Changes to an antibody Fv against a YqgE/AlgH family protein

The target was a YqgE/AlgH family protein from unclassified Betaproteobacteria: MKSSRRAALLALPVWFLAAAACAQGTSNTFFLVARPGMPDPNFRESVVLVTQDERGQATGVIINRPTDRSLAELLPSERFKSFTEPIFFGGPVAQQGLFAVFRAERLAGEAVTMLPGLYLALQPGTIDALINSPPPRIRFFSGYSGWAPGQLRGELERGDWLVVDADADTVFRKDTSKLWQDMVRRAGAIRADAGPAGQSRPRLTSSDR

The starting Fv, numbered sequentially along each chain: VH: QVQLQESGPGLVKPSETLSLTCTVSGFSISKENWHWVRQAPGKGLEWLGVIYFNGNTNYNTPFTSRLTISVDTSKNQFSLKLSSVTAADTAVYYCARQEFFDGLHWGQGTLVTVSS VL: EIVLTQSPDFQSVTPKEKVTITCRASQSVFFSLHWYQQKPDQSPKLLIKHYGNPVSGIPSRFSGSGSGTDFTLTINSLEAEDAATYYCQQSYSNPITFGQGTKLEIK

Predicted starting complex, target first:
């Protein structure tokens, strides 16, 4: 009997859902900026908004990879008519799912806190609520990005990523076509000005998707 | 109008590799997600796997060691290879298109029989 | 893996009657549930996407409702041509899964 199925038990990262439920106030949120030569094609020239929990697990979305379709174009019912911005490719995990980053003064429903007033919605119930009562700013994603404990640290040590402080205005930039180049430049300026403290600590990734 | 047409041998011997191609017309294959699904005679639908617009694949757990899905963008085609087949792999095989998180739009299907 | 359970497995129905088919998911799939019609010797045809959104060209007698774990396909005045097997399908989590099917026949 060839090795069967125990792979199925390992393939589903159930802890992502638990981490989303528990993340009131993130301990570590930043941009991962792919270095030139990034080996994973999902992340080539990408900028990823990421939060890391105390276990070293990381969750986030690619913020500079818009698609050519909006919710309004894909779902012609009245509920979706106002959502005319492109859906973004957020990462290789659950690529058939719909996720969102949004601004709100208070956390509404189950969401991951990325920064003060900035949230990542991974739960279907939260997405439905956001569609029914849209916040002042929202961006939708197909799929998301995830890293198991230790994985991001390995990628950082290998030199796959630059780390840059995250901010909400960058997340909602209308034109993201030069975002990667801008973030690479920002990372270089930070290291030159900040001295030894310019590099963030390593983290894990889901690069084998 | 988008059309999906499965093609390949209708008969495959046990232990050999089942190889099918789906030819896509009406859409660029590089912008969508592409699935293979099968249906054994008189049975329900079984998802085999997907290749996403960005080239990533995901395979149903029973098939992870035997299944390869790939794309040829120059021919606007995607393909399935299922190795080490047995009689249990006899089914109608469907290719299907998915636009982001939409439902599936199916090809016509092709019967593949695994028999000596 | 998310299991989808349809009810009933089979139903014999009279034309013009209302038909209800249910689909229950073993865990929430929220709005990522779709319905297909498969007539004998044909490929499945997408009827309803995202539980309640009919695709273009589908007769108005077909509708979908539900949320989370409990979903319903309704045919509001069955036509003879509606004799088919109906499947629900979730796309929230890989692996993508289908219900076992509901076969409708005309009395």

All structures were computed, and every binding outcome is a prediction drawn from a modeled interface rather than a measurement.

Trial 1. Changing heavy asparagine 56 to lysine and light phenylalanine 30 to asparagine weakened predicted binding. Neither this variant nor the starting design could be placed reliably on the target, so contacts offered no explanation. The starting design remained the template, the base for further changes.

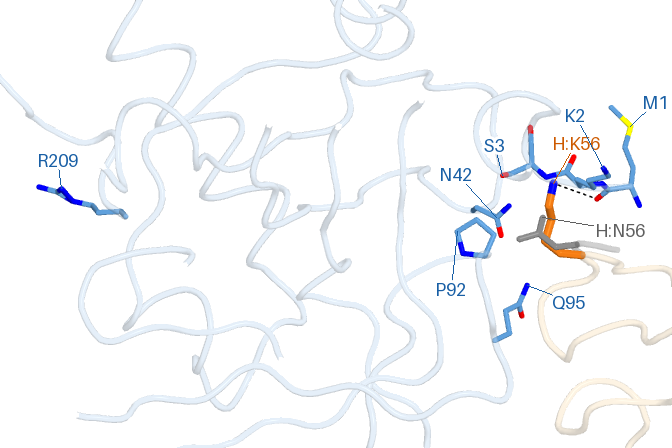
Heavy asparagine 56 to lysine, with the old side chain gray, the new one orange and target residues, including Asn42, Pro92 and Gln95, blue. Here and below, any dashes link polar atoms that lie close in one sampled model; the text counts only contacts that most of the models share.

Trial 2. With light asparagine 53 to glycine and light serine 93 to arginine, the variant underperformed in silico. These changes added flexibility to CDR-L2 and positive charge to CDR-L3, but the binding mode was still too uncertain to interpret. Both were dropped.

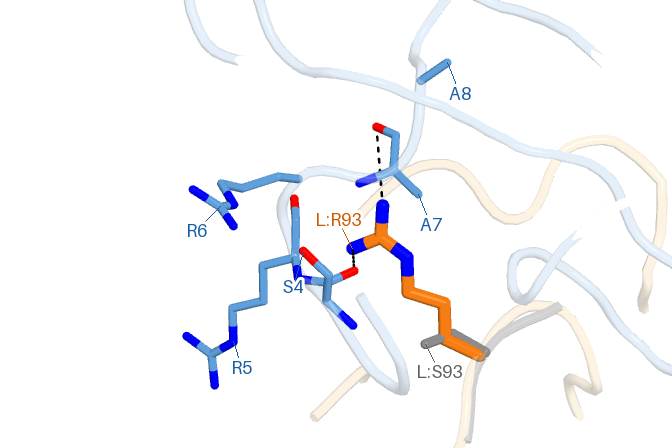
Light serine 93 to arginine near target residues Ser4 to Ala8, with the old binder laid onto the new pose.

Trial 3. Heavy phenylalanine 100 to leucine, paired with light asparagine 53 to threonine, strengthened predicted binding, and a well-defined complex emerged. Heavy Leu100 in CDR-H3 rested against target Leu74, Ile87 and Ser142, while light Thr53 in CDR-L2 met target Pro76. Leucine may have fitted that largely nonpolar patch better than a rigid ring, and threonine's methyl group suits a proline surface. Neither change was tested alone, and both entered the template.

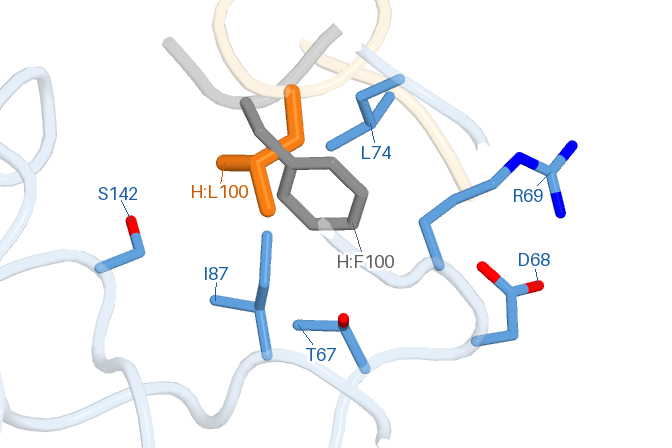
Heavy phenylalanine 100 to leucine among target Arg69, Leu74, Ile87 and Ser142.

Trial 4. On its own, light asparagine 94 to aspartate made predicted binding far stronger. The contacts did not explain this, since both versions of the CDR-L3 residue only grazed target Gln96. Aspartate is nearly the same shape as asparagine, so a longer-range effect of its negative charge is one possibility. The change was kept.

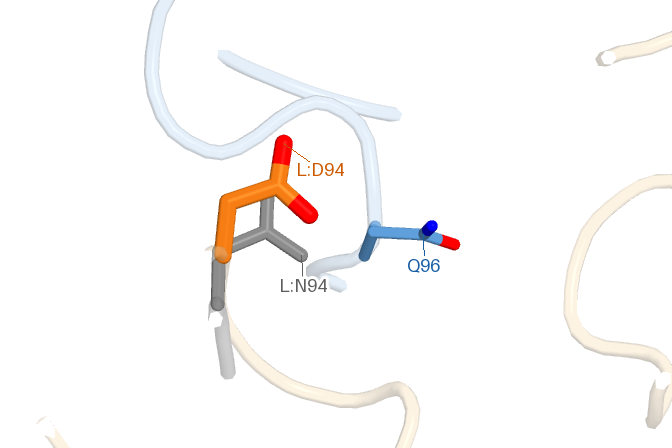
Light asparagine 94 to aspartate beside target Gln96.

Trial 5. Heavy asparagine 54 to glycine and light proline 54 to leucine left predicted binding about the same. In CDR-H2, glycine gave up a hydrogen bond to target Asn42 and merely brushed that residue and Pro41. Light position 54 had no lasting target contact in either form. The bond may have been dispensable, or offset by new packing such as heavy Phe101 against target Leu71. The template was unchanged.

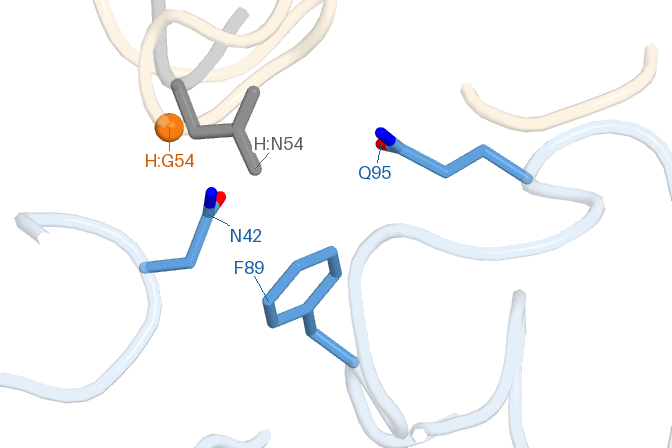
Heavy asparagine 54 to glycine near target Asn42, Phe89 and Gln95.

Trial 6. A variant carrying heavy phenylalanine 101 to leucine and light glycine 52 to phenylalanine outperformed the template in silico. Heavy Phe101 had touched target Leu74, Ile87, Gln96, Leu98 and Ser142, of which the leucine retained Leu74 and Gln96. Light Phe52 reached target Ser77, where glycine had made no steady contact. Meanwhile, heavy Leu100 left target Leu74 to lie against target Arg69 and hydrogen bond to it through the backbone, and heavy Asp102 formed a salt bridge with the same arginine. These gains plausibly outweighed the lost packing, and both changes were carried forward.

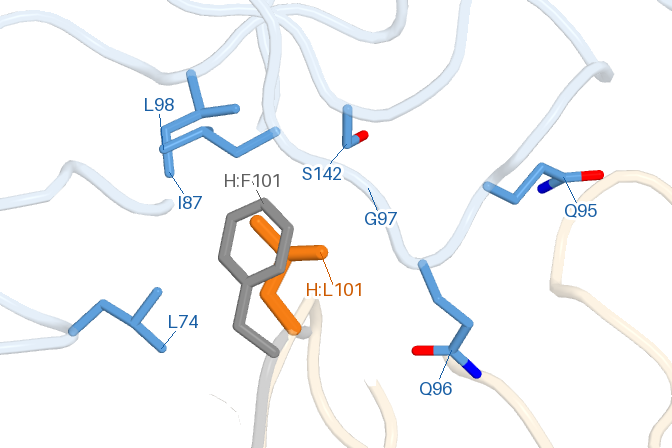
Heavy phenylalanine 101 to leucine among target Leu74, Ile87, Gln96, Leu98 and Ser142.

Trial 7. After heavy glutamine 98 to histidine and heavy glutamate 99 to isoleucine, the design was predicted to bind far worse. Histidine preserved the hydrogen bond to target Gln96 and added packing there. Heavy position 99 exchanged a faint contact with target Arg69 for faint ones with Leu74 and Leu75. However, the Fv adopted a different pose, suggesting that the original pair helped shape CDR-H3 or supplied useful charge near the arginine. Neither change was kept.

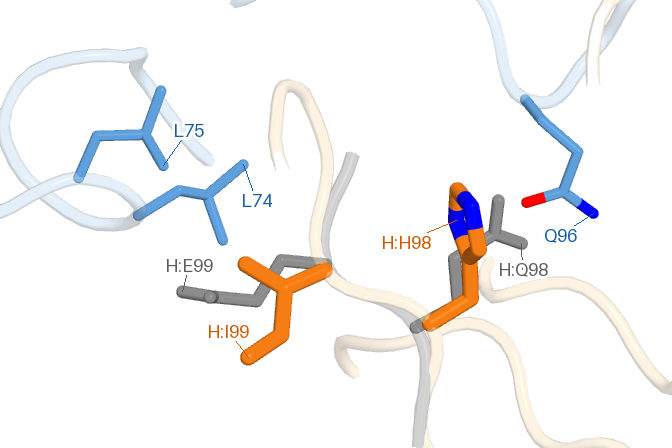
Heavy glutamine 98 to histidine and glutamate 99 to isoleucine near target Leu74, Leu75 and Gln96, with the old binder laid onto the new pose.

Trial 8. Predicted binding was weaker with heavy tyrosine 52 to serine and light aspartate 94 to asparagine. The CDR-H2 tyrosine had lain against target Gln95 and Gln96 and hydrogen bonded to the latter, whereas serine scarcely reached Gln95. Hydrogen bonds from heavy Asn54 and Gln98 to these glutamines also disappeared. Losing the ring probably mattered, but the light change undid trial 4 and could itself account for the decline. The template stayed.

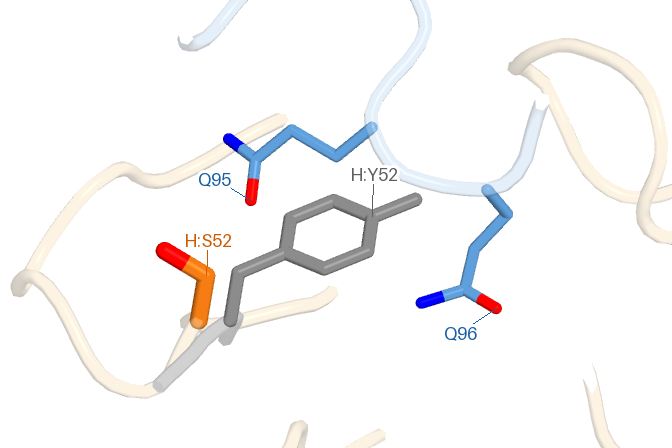
Heavy tyrosine 52 to serine beside target Gln95 and Gln96.

Trial 9. Heavy asparagine 56 to glutamine and light phenylalanine 30 to leucine gave a design predicted to bind better. The longer heavy-chain amide maintained the hydrogen bond to target Gln95. In CDR-L1, leucine still touched target Ile127 and Asp128 but traded Pro124 for Leu98. Light Ser28, Phe52 and Tyr92 gained contacts with target Pro124, Leu75 and Gly97, respectively, so the light chain may have settled more snugly. The pair joined the template, with their separate contributions unresolved.

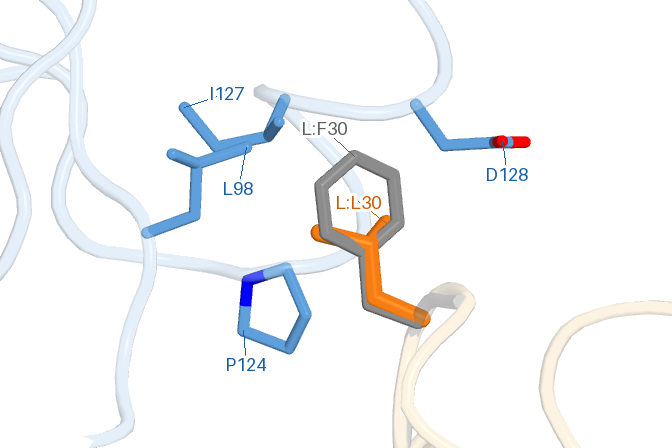
Light phenylalanine 30 to leucine among target Leu98, Pro124, Ile127 and Asp128, with the old binder laid onto the new pose.

Trial 10. Combining heavy asparagine 54 to glycine with heavy glutamine 56 to aspartate roughly matched the template in silico. Both positions lost their hydrogen bonds to target Gln95, while the bond to target Asn42 passed from heavy position 54 to Asp56. This part of CDR-H2 appeared to accept more than one polar arrangement. The changes were not adopted.

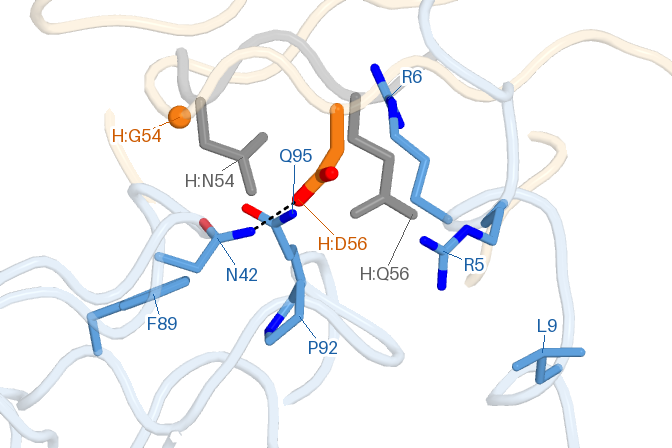
Heavy glutamine 56 to aspartate and asparagine 54 to glycine near target Asn42, Phe89, Pro92 and Gln95.

Trial 11. Heavy asparagine 54 to aspartate and light threonine 53 to serine made little difference to predicted binding. Aspartate still hydrogen bonded to target Gln95 but only rested against Asn42. Serine, lacking threonine's methyl group, barely reached target Pro76, although light Phe52 picked up that contact and may have compensated. The template was retained.

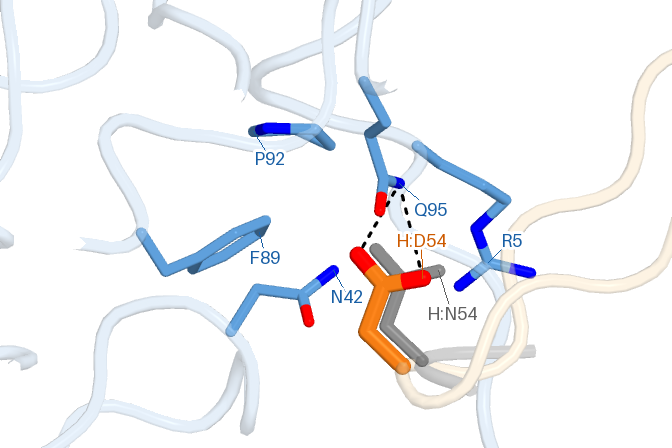
Heavy asparagine 54 to aspartate near target Asn42, Phe89 and Gln95.

Trial 12. With light serine 28 to proline alone, predicted binding was essentially level. Either residue sat against target Pro124, suggesting that this CDR-L1 contact needed no hydroxyl and tolerated a stiffer backbone. Serine stayed in the template.

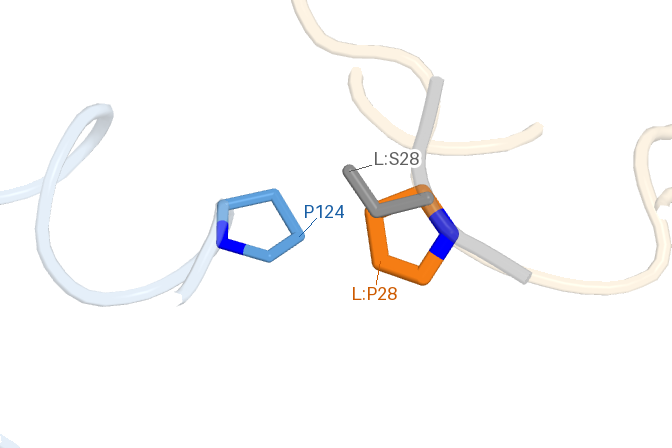
Light serine 28 to proline beside target Pro124.

Trial 13. The pairing of heavy tyrosine 52 to aspartate and heavy aspartate 102 to leucine underperformed by a wide margin in silico. Heavy Asp52 engaged target Gln95 but lost the tyrosine's hold on Gln96. Uncharged heavy Leu102 could not replace the salt bridge to target Arg69 and only skimmed Leu74 and Gln96. The pose shifted, and heavy Asn54, Gln56 and Gln98 lost their hydrogen bonds to the target glutamines. Two anchors were probably disturbed at once, and both changes were discarded.

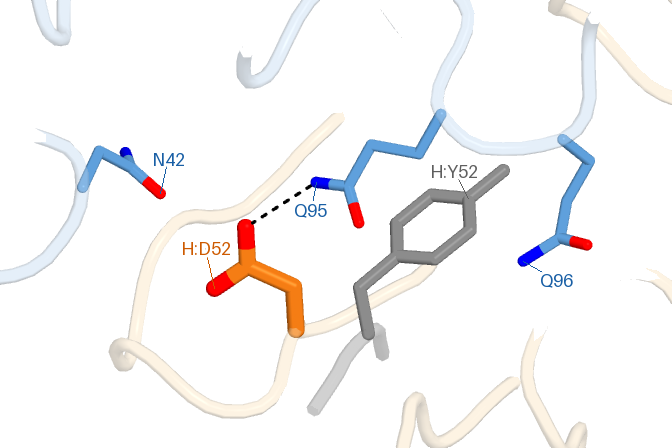
Heavy tyrosine 52 to aspartate near target Asn42, Gln95 and Gln96.

Trial 14. Changing heavy tyrosine 52 to histidine and heavy leucine 100 to glycine made predicted binding far weaker, and no reliable pose remained. In the template, the tyrosine had covered target Gln95 and Gln96, and the leucine target Thr67 and Arg69. A smaller ring and a looser CDR-H3 could each have undermined that fit, though there were no trustworthy new contacts to check. The template stood.

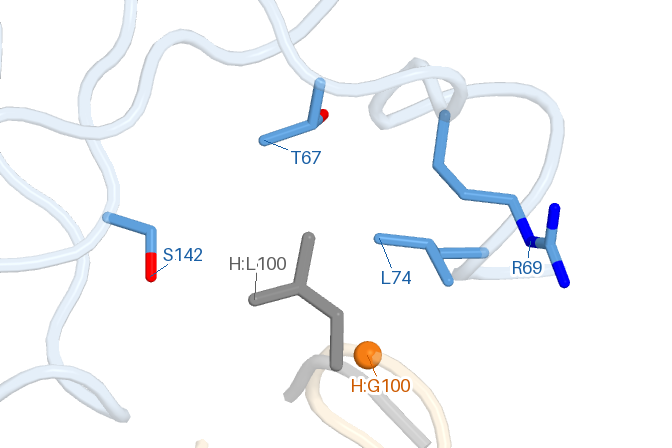
Heavy leucine 100 to glycine among target Thr67, Arg69, Leu74 and Ser142.

Trial 15. With light tyrosine 51 to aspartate and light aspartate 94 to asparagine, the variant was predicted to bind far worse. Light position 51 lost a marginal contact with target Arg79, and light position 94 still just brushed target Gln96. Those local differences explained little. Farther away, heavy Tyr52 lost its packing on target Gln96 and light Leu30 its packing on target Leu98, suggesting an indirect effect. The result agreed with trial 4 without isolating either change, and neither was kept.

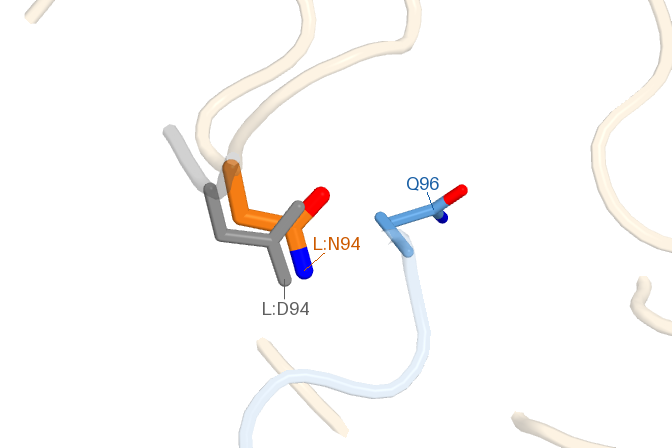
Light aspartate 94 to asparagine beside target Gln96.

The best design overall was the template from trial 9, predicted to bind far better than the start. It carried heavy Gln56, Leu100 and Leu101, with light Leu30, Phe52, Thr53 and Asp94.

Its sequence: VH: QVQLQESGPGLVKPSETLSLTCTVSGFSISKENWHWVRQAPGKGLEWLGVIYFNGQTNYNTPFTSRLTISVDTSKNQFSLKLSSVTAADTAVYYCARQELLDGLHWGQGTLVTVSS VL: EIVLTQSPDFQSVTPKEKVTITCRASQSVLFSLHWYQQKPDQSPKLLIKHYFTPVSGIPSRFSGSGSGTDFTLTINSLEAEDAATYYCQQSYSDPITFGQGTKLEIK

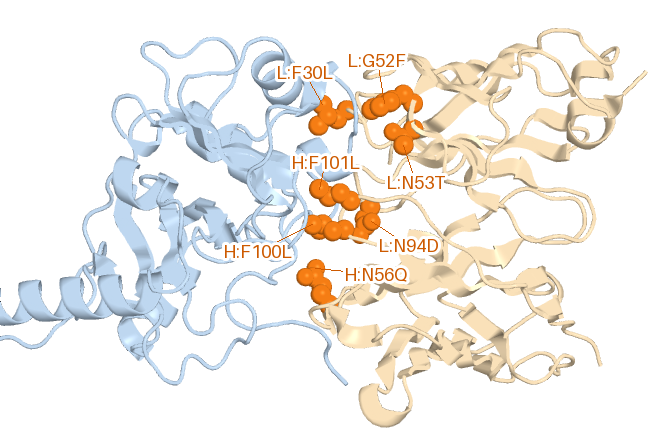
The whole final complex, with the target pale blue, the binder pale orange and side chains that differ from the start as orange spheres.

For this target, the predictions favored polar anchors flanked by nonpolar packing. On the heavy chain, that meant an acid at 102 for target Arg69, plus tyrosine at 52 and glutamine at 98 to hydrogen bond with target Gln96. Heavy leucines at 100 and 101 covered target Thr67, Arg69 and Leu74. On the light chain, Leu30 and Phe31 met the patch around target Leu98, while His50, Phe52 and Thr53 followed the target from Leu74 to Phe80. Light Asp94 gave the clearest single gain in predicted binding, despite hardly touching the target.

Heavy positions 54 and 56 and light position 28 tolerated some variety. Although the evidence came from paired changes, the predictions argued against shrinking heavy Tyr52, stripping the side chain from heavy Leu100, replacing heavy Gln98 and Glu99 together, or removing the charge from heavy Asp102 or light Asp94.